Side-chain changes in a nanobody modelled against HypA

The target is HypA, a nickel metallochaperone for hydrogenase maturation, from the Parcubacteria group. The site considered spans a helix, nearby strands and their flanking loops.

Target sequence: MHDLHAADLILKLVLSKANENKLLAVKKIVLELGSVIEHGAAINPDNLAFNIKLLARSTPARNAEIVIKPAAGNSWKLAEIEGD

Starting nanobody (VHH): QVQLVESGGGLVQAGGSLRLACIASGRTSSLSKMAWFRQAPGKEREFVAAIVWEIDSTYYGESVKGRFTISRDNAKNTVYLQMNRLKPEDTAVYFCAAGDGENLGLYNPENYEFWGQGTQVTVSS

Backbone model:
């Protein structure tokens, strides 16, 4: 499931960045998402956000707002995290 | 500015194993990921495996999952592909690829800026 792989990667990077910045909670995650094609299908932004929230439930990111902005190309990136 | 050199390809009988190595040199400090792709005659380049540096996570194509293992040696900027239980369908030129910066895509060749010249793997029946 390509959306689950992307969600897992994003969450791991979010948690890594949160730890580096000594955030006790992550309040906001901003992603830039282009037309990412995995095995012939584009990643659906709503499914991606749902899967990140699901994986995050037992982490400091459990209550984070997830914002997905369109991007050019067939790639994606973690643009920003905010928290306390 | 990054050079990738593959080694370890060759001829092997079905069911056998090979270990590929890819050595990165040059401005390697900005690399965020490395991957293996393969291209069989008449086919498009296919994703095989990737490793993401910061989180040490590995990802595999469906056709190789459970048989191939990607790993790295941080001290030498080297990535390996251990290929077990090889099948004739694994016959291809195997390319090492590397990417930098903020692009986190793994599965599309366009997500990688640096490429090796490739090493031939031939699996005989």
């Amino acid at each position: 499931m390509h959306d689950l792989h992307a969600a897992d990667l994003i969450l791991k990077l979010v948690l890594s960045k949160a730890n580096e910045n000594k955030l006790l909670a992550v309040k906001k995650i901003v992603l830039e998402l282009g037309s990412v094609i995995e095995h012939g299908a584009a990643i659906n932004p709503d499914n991606l956000a749902f899967n990140i929230k699901l994986l995050a439930r037992s982490t400091p990111a459990r209550n984070a707002e997830i914002v997905i902005k369109p991007a050019a190309g067939n790639s994606w990136k973690l643009a920003e995290i905010e928290g306390d | 500015q990054v050079q990738l050199v593959e080694s370890g390809g060759g001829l092997v009988q079905a069911g056998g194993s090979l270990r590929l190595a890819c050595i990165a040199s040059g401005r390697t400090s900005s690399l965020s990921k490395m991957a293996w792709f393969r291209q069989a005659p008449g086919k498009e380049r296919e994703f095989v495996a990737a490793i993401v540096w910061e989180i040490d996570s590995t990802y595999y194509g469906e056709s190789v999952k459970g048989r191939f293992t990607i790993s790295r040696d941080n001290a030498k900027n080297t990535v390996y592909l251990q290929m077990n239980r090889l099948k004739p369908e694994d016959t291809a030129v195997y390319f090492c690829a590397a990417g930098d910066g903020e692009n986190l895509g793994l599965y599309n060749p366009e997500n990688y800026e640096f490429w090796g010249q490739g090493t031939q793997v031939t699996v005989s029946s």

Numbering runs sequentially along each chain, not by an antibody scheme. All structures and binding effects here are computed, not measured. Each design alters the parent, meaning the best design so far, and is compared with it. The starting nanobody has no reliable pose on the target.

The first design makes N103W in CDR3, where Asn103 has no assignable contacts. The variant's predicted affinity decreases. It also lacks a reliable pose, so contacts offer no explanation, and the change is dropped.

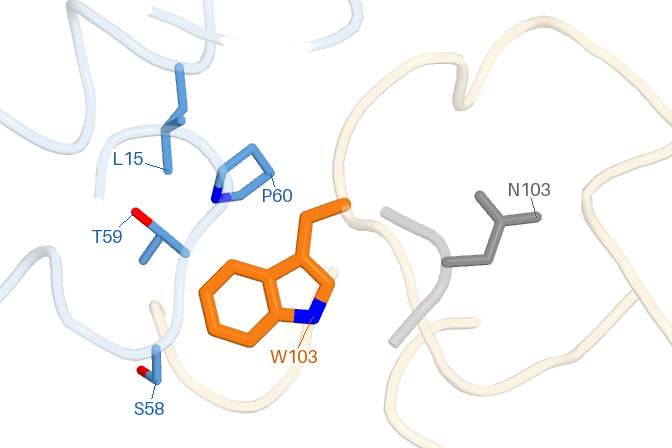
N103W near target Leu15, Ser58, Thr59 and Pro60, with the old binder laid onto the new pose, the old side chain gray, the new one orange and target residues blue. Only one of the repeated predictions is pictured each time, with dashes for its possible hydrogen bonds; the discussion ignores those that don't recur across predictions.

E102Q removes the charge from CDR3 Glu102, whose partners are likewise unknown. The modelled interaction is preserved at about the parent's level. The pose stays unresolved, and the parent is kept.

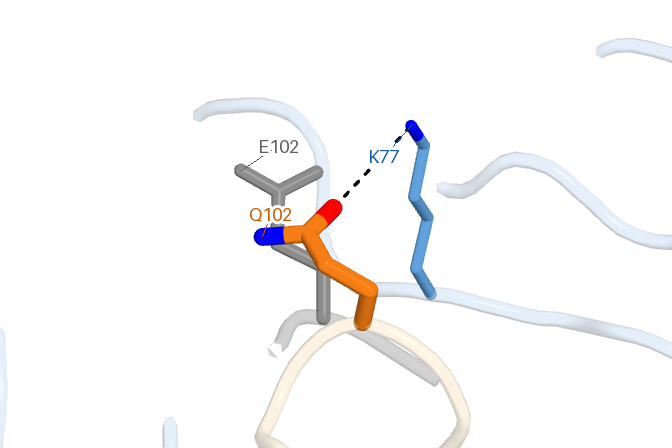
E102Q with target Lys77.

I55L replaces Ile55 in CDR2, also without defined contacts, with its isomer. The binder is expected to grip more loosely than the parent. No dependable pose shows why, and isoleucine stays.

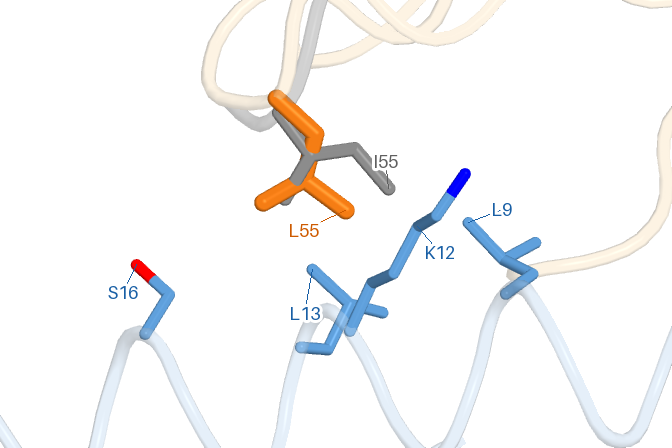
I55L with target Leu9, Lys12, Leu13 and Ser16.

E102D and L104F together alter two CDR3 residues with no established partners. The variant is predicted to be a far better binder and becomes the parent. A defined pose appears, in which Asp102 forms a salt bridge with target Lys77. Phe104 rests against target Leu9, Leu13 and Trp76, sharing a backbone hydrogen bond with the tryptophan. An aromatic ring on a hydrophobic patch beside a charge pair plausibly anchors the loop, though neither change can be credited alone.

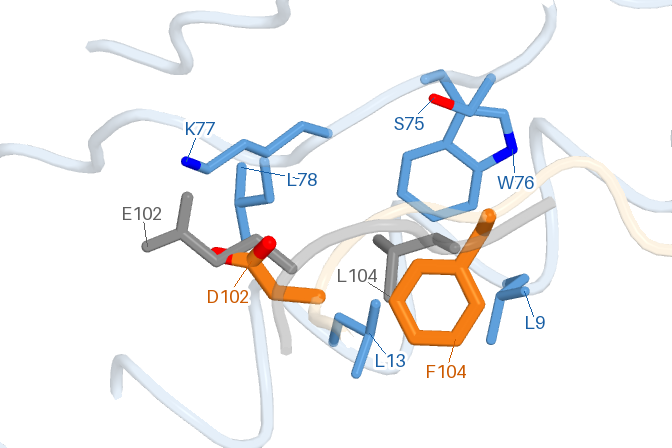
E102D and L104F with target Leu9, Leu13, Trp76 and Lys77.

Y107K replaces CDR3 Tyr107, which lies against target His5, Glu38 and His39 and hydrogen-bonds to His39. The change greatly weakens predicted affinity and is dropped. The pose becomes uncertain, perhaps because a long cationic chain is poorly accommodated beside the histidines.

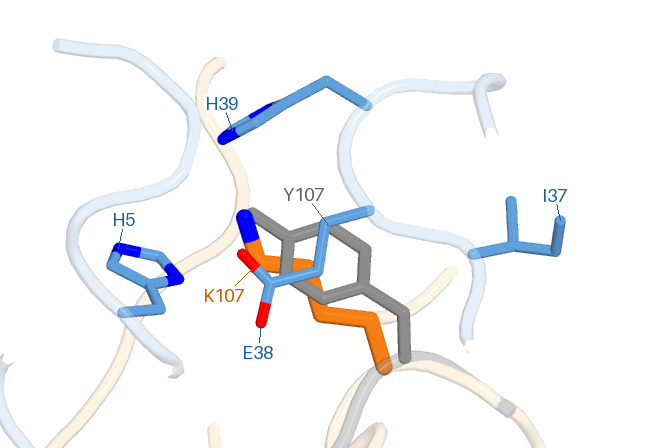
Y107K laid onto the parent's pose, with target His5, Glu38 and His39.

I55V shortens Ile55, which now touches Leu9, Lys12 and Leu13 on the target helix. Predicted affinity increases, and this design becomes the parent. Val55 keeps only Lys12 and Leu13, and binder Leu106 loses target Leu9, but binder Glu54 and Ser57 gain contact with Leu13 and Lys12, respectively. A smaller β-branched residue may let CDR2 settle against the helix, consistent with leucine's poorer showing.

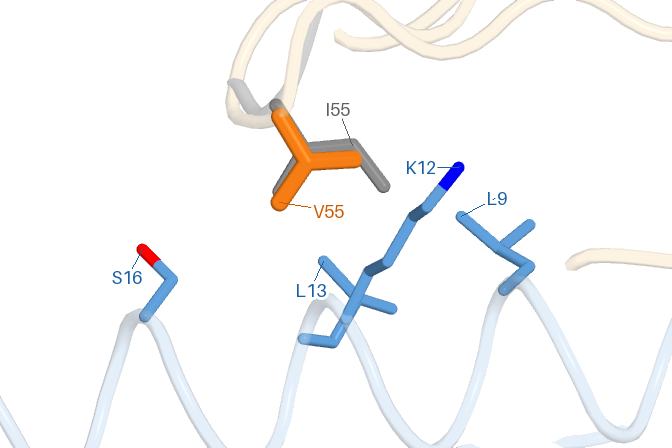
I55V with target Leu9, Lys12, Leu13 and Ser16.

Y107K is made on this new parent, where Tyr107 still touches target His5, Glu38 and His39 but lacks the hydrogen bond. The modelled interaction is severely undermined, and the change is discarded. The pose is again unreliable, suggesting that the missing hydrogen bond was not lysine's main problem.

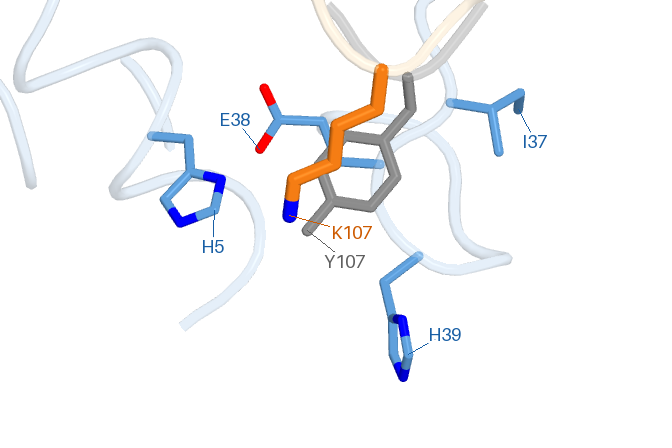
Y107K laid onto the Val55 parent's pose, with target His5, Glu38 and His39.

F104Y adds a hydroxyl to Phe104, the ring against target Leu9, Leu13 and Trp76. The binder is expected to grip about as tightly as the parent, which is retained. Tyr104 keeps these contacts and the backbone hydrogen bond, so the hydroxyl appears tolerated but idle.

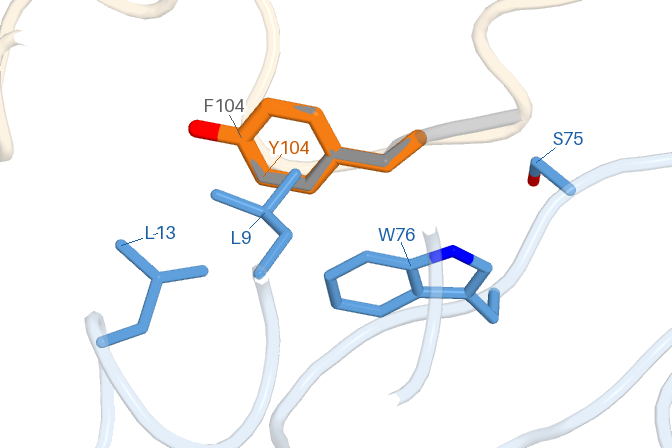
F104Y with target Leu9, Leu13 and Trp76.

N103W and G105S are combined in CDR3, where Asn103 touches target Ser75 and Gly105 only grazes target Val36 and Trp76. The variant is predicted to be a better binder and is carried forward. Trp103 spreads across target Glu32, Ala71, Ser75, Trp76 and Lys77, while Ser105 touches Ser75 and hydrogen-bonds to the target's Asn74 backbone, a partner that binder Asn111 loses. Binder Phe104 and Tyr107 gain hydrogen bonds to target Trp76 and His5, respectively. N103W alone fared worse on the starting nanobody, so the broad indole may need an already anchored loop or Ser105 beside it; the two contributions are not separated.

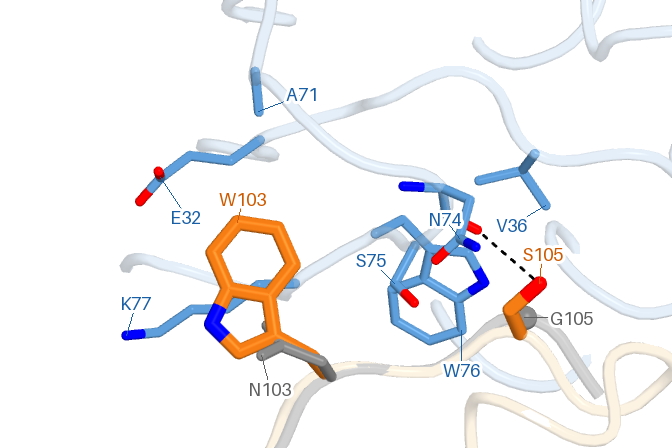
N103W and G105S with target Glu32, Ala71, Asn74, Ser75, Trp76 and Lys77.

D102W and F104Q replace the aspartate paired with target Lys77 and the ring against target Leu9 and Trp76. The pair sharply weakens predicted affinity and is dropped. No reliable pose remains. Losing the charge pair, placing an amide on a hydrophobic patch, or both could be responsible.

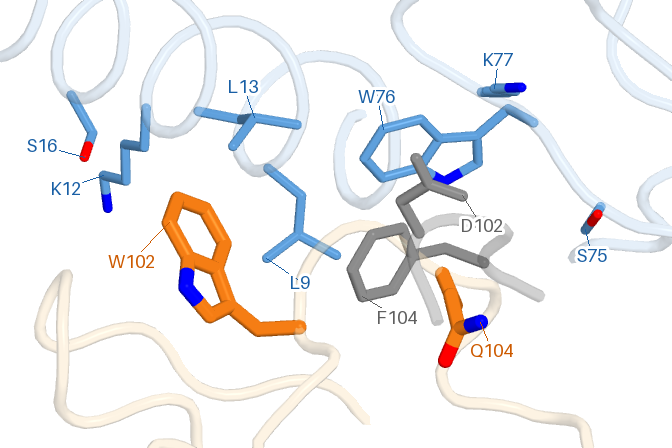
D102W and F104Q with target Leu9, Leu13, Trp76 and Lys77.

S105F and Y107D replace Ser105, bonded to the target's Asn74 backbone, and Tyr107, bonded to target His5. Predicted affinity decreases steeply, and the parent stands. The pose is undetermined. Phenylalanine may crowd the serine's niche, and aspartate may be repelled by target Glu38, but neither is tested alone.

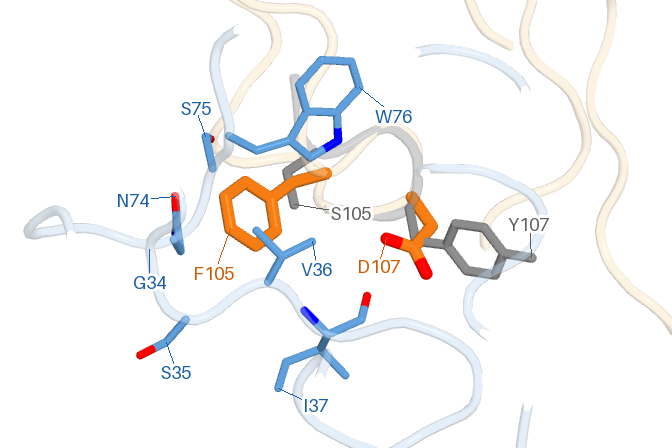
S105F and Y107D laid onto the parent's pose, with target Val36, Ile37, Asn74 and Ser75.

Y59F removes the hydroxyl from CDR2 Tyr59, which sits against target His5, Asp8 and Leu9 and hydrogen-bonds to Asp8 and the Leu9 backbone. The modelled interaction is greatly undermined, so tyrosine stays. Phe59 still touches His5 and Leu9 but loses Asp8 and both hydrogen bonds, which suggests that the hydroxyl fastens CDR2 to the helix.

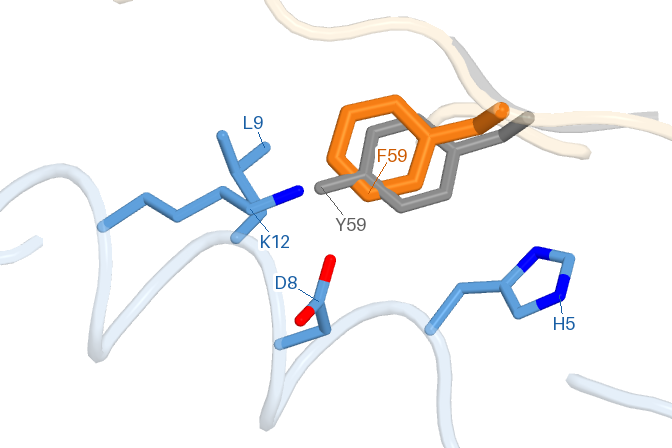
Y59F with target His5, Asp8 and Leu9.

Y107S trims Tyr107, whose packing and hydrogen bond both involve target His5. The binder is expected to grip more tightly and becomes the parent. Ser107 gives up His5 and hydrogen-bonds to the backbone of target Ile37. The ring is thus dispensable, and a small neutral hydroxyl probably fits this loop better than tyrosine or the charged residues tried.

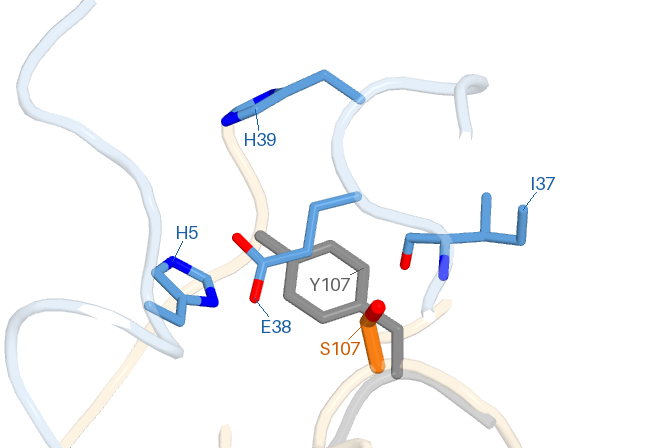
Y107S with target His5, Ile37, Glu38 and His39.

D102S neutralizes Asp102, the salt-bridge partner of target Lys77. The variant is predicted to be a far worse binder and is dropped. Ser102 touches Lys77 without the charge pair, and binder Tyr59 loses its packing on target Asp8 and its bond to the Leu9 backbone. New contacts from binder Glu54 to target Lys17 (a salt bridge) and from Phe104 to Leu13 do not compensate. In this pose, the aspartate appears to steady the wider interface.

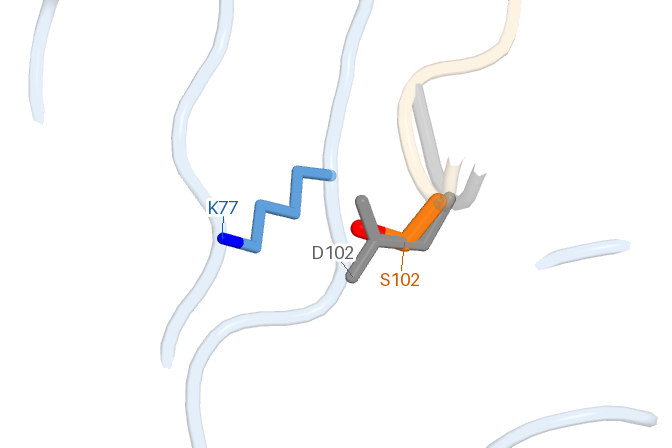
D102S with target Lys77.

Y59M and L106Y alter Tyr59, bonded to target Asp8 and Leu9, and CDR3 Leu106, which again touches Leu9. The pair greatly weakens predicted affinity and is not kept. Met59 reaches only target His5, while Tyr106 stays on Leu9. Binder Ser57 loses target Lys12, and Phe104 loses Leu9 and one bond to Trp76, although Glu54 and Asn108 gain target Lys17 and Asn74, respectively. Given Y59F, the missing hydroxyl is a likely cause, leaving the effect of L106Y unknown.

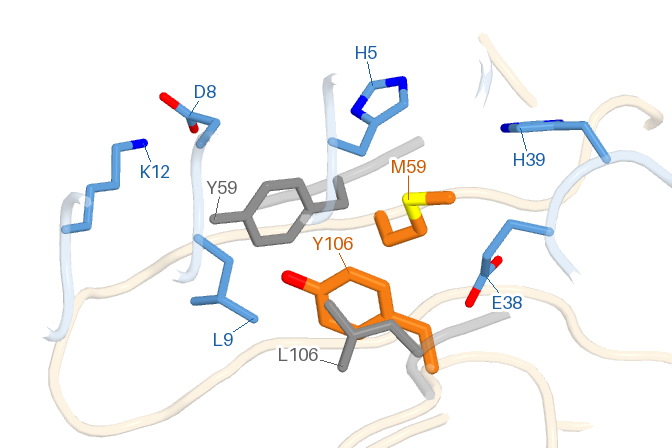
Y59M and L106Y with target His5, Asp8, Leu9 and Lys12.

E54W and W103F replace CDR2 Glu54, which touches target Leu13 near the like-charged Glu20, and Trp103, which covers target Glu32, Ala71 and Ser75 through Lys77. Predicted affinity decreases sharply, and the parent is retained. The variant has no dependable pose. Any relief of repulsion may be outweighed by bulk at 54 or reduced coverage at 103.

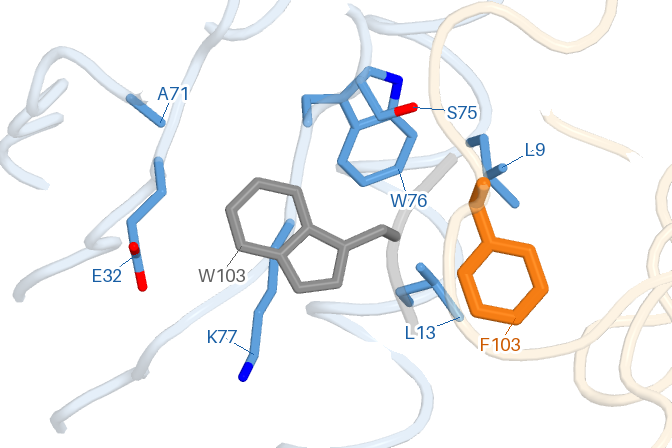
W103F laid onto the parent's pose, with target Glu32, Ala71, Ser75, Trp76 and Lys77.

The best design overall carries I55V, E102D, N103W, L104F, G105S and Y107S. It has a confidently modelled interface and is predicted to bind far better than the starting nanobody.

Final sequence: QVQLVESGGGLVQAGGSLRLACIASGRTSSLSKMAWFRQAPGKEREFVAAIVWEVDSTYYGESVKGRFTISRDNAKNTVYLQMNRLKPEDTAVYFCAAGDGDWFSLSNPENYEFWGQGTQVTVSS

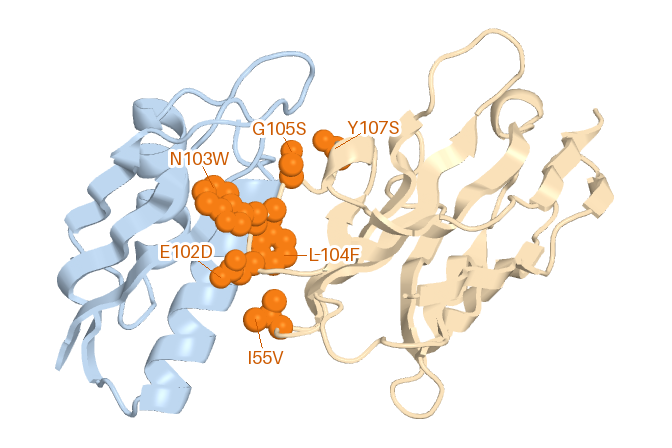
The final complex, with the target pale blue, the binder pale orange and side chains that differ from the start as orange spheres.

The predictions favor a binder that holds the target's helix with CDR2 and the strand around its Trp76 with CDR3. The clearest needs are tyrosine at binder position 59, hydrogen-bonding to target Asp8, and aspartate at 102, pairing with target Lys77. Position 104 suits phenylalanine or tyrosine against target Leu9 and Trp76, and 55 suits a compact valine against target Lys12 and Leu13. Tryptophan at 103 is favored together with serine at 105, and serine at 107 reaches the target's loop backbone. The predictions argue against removing the hydroxyl at 59 or the established salt bridge at 102, and against lysine at 107. Bulky aromatics at 54, 102, 105 or 106, phenylalanine at 103, glutamine at 104 and aspartate at 107 are also suspect, though each was tried only alongside another change.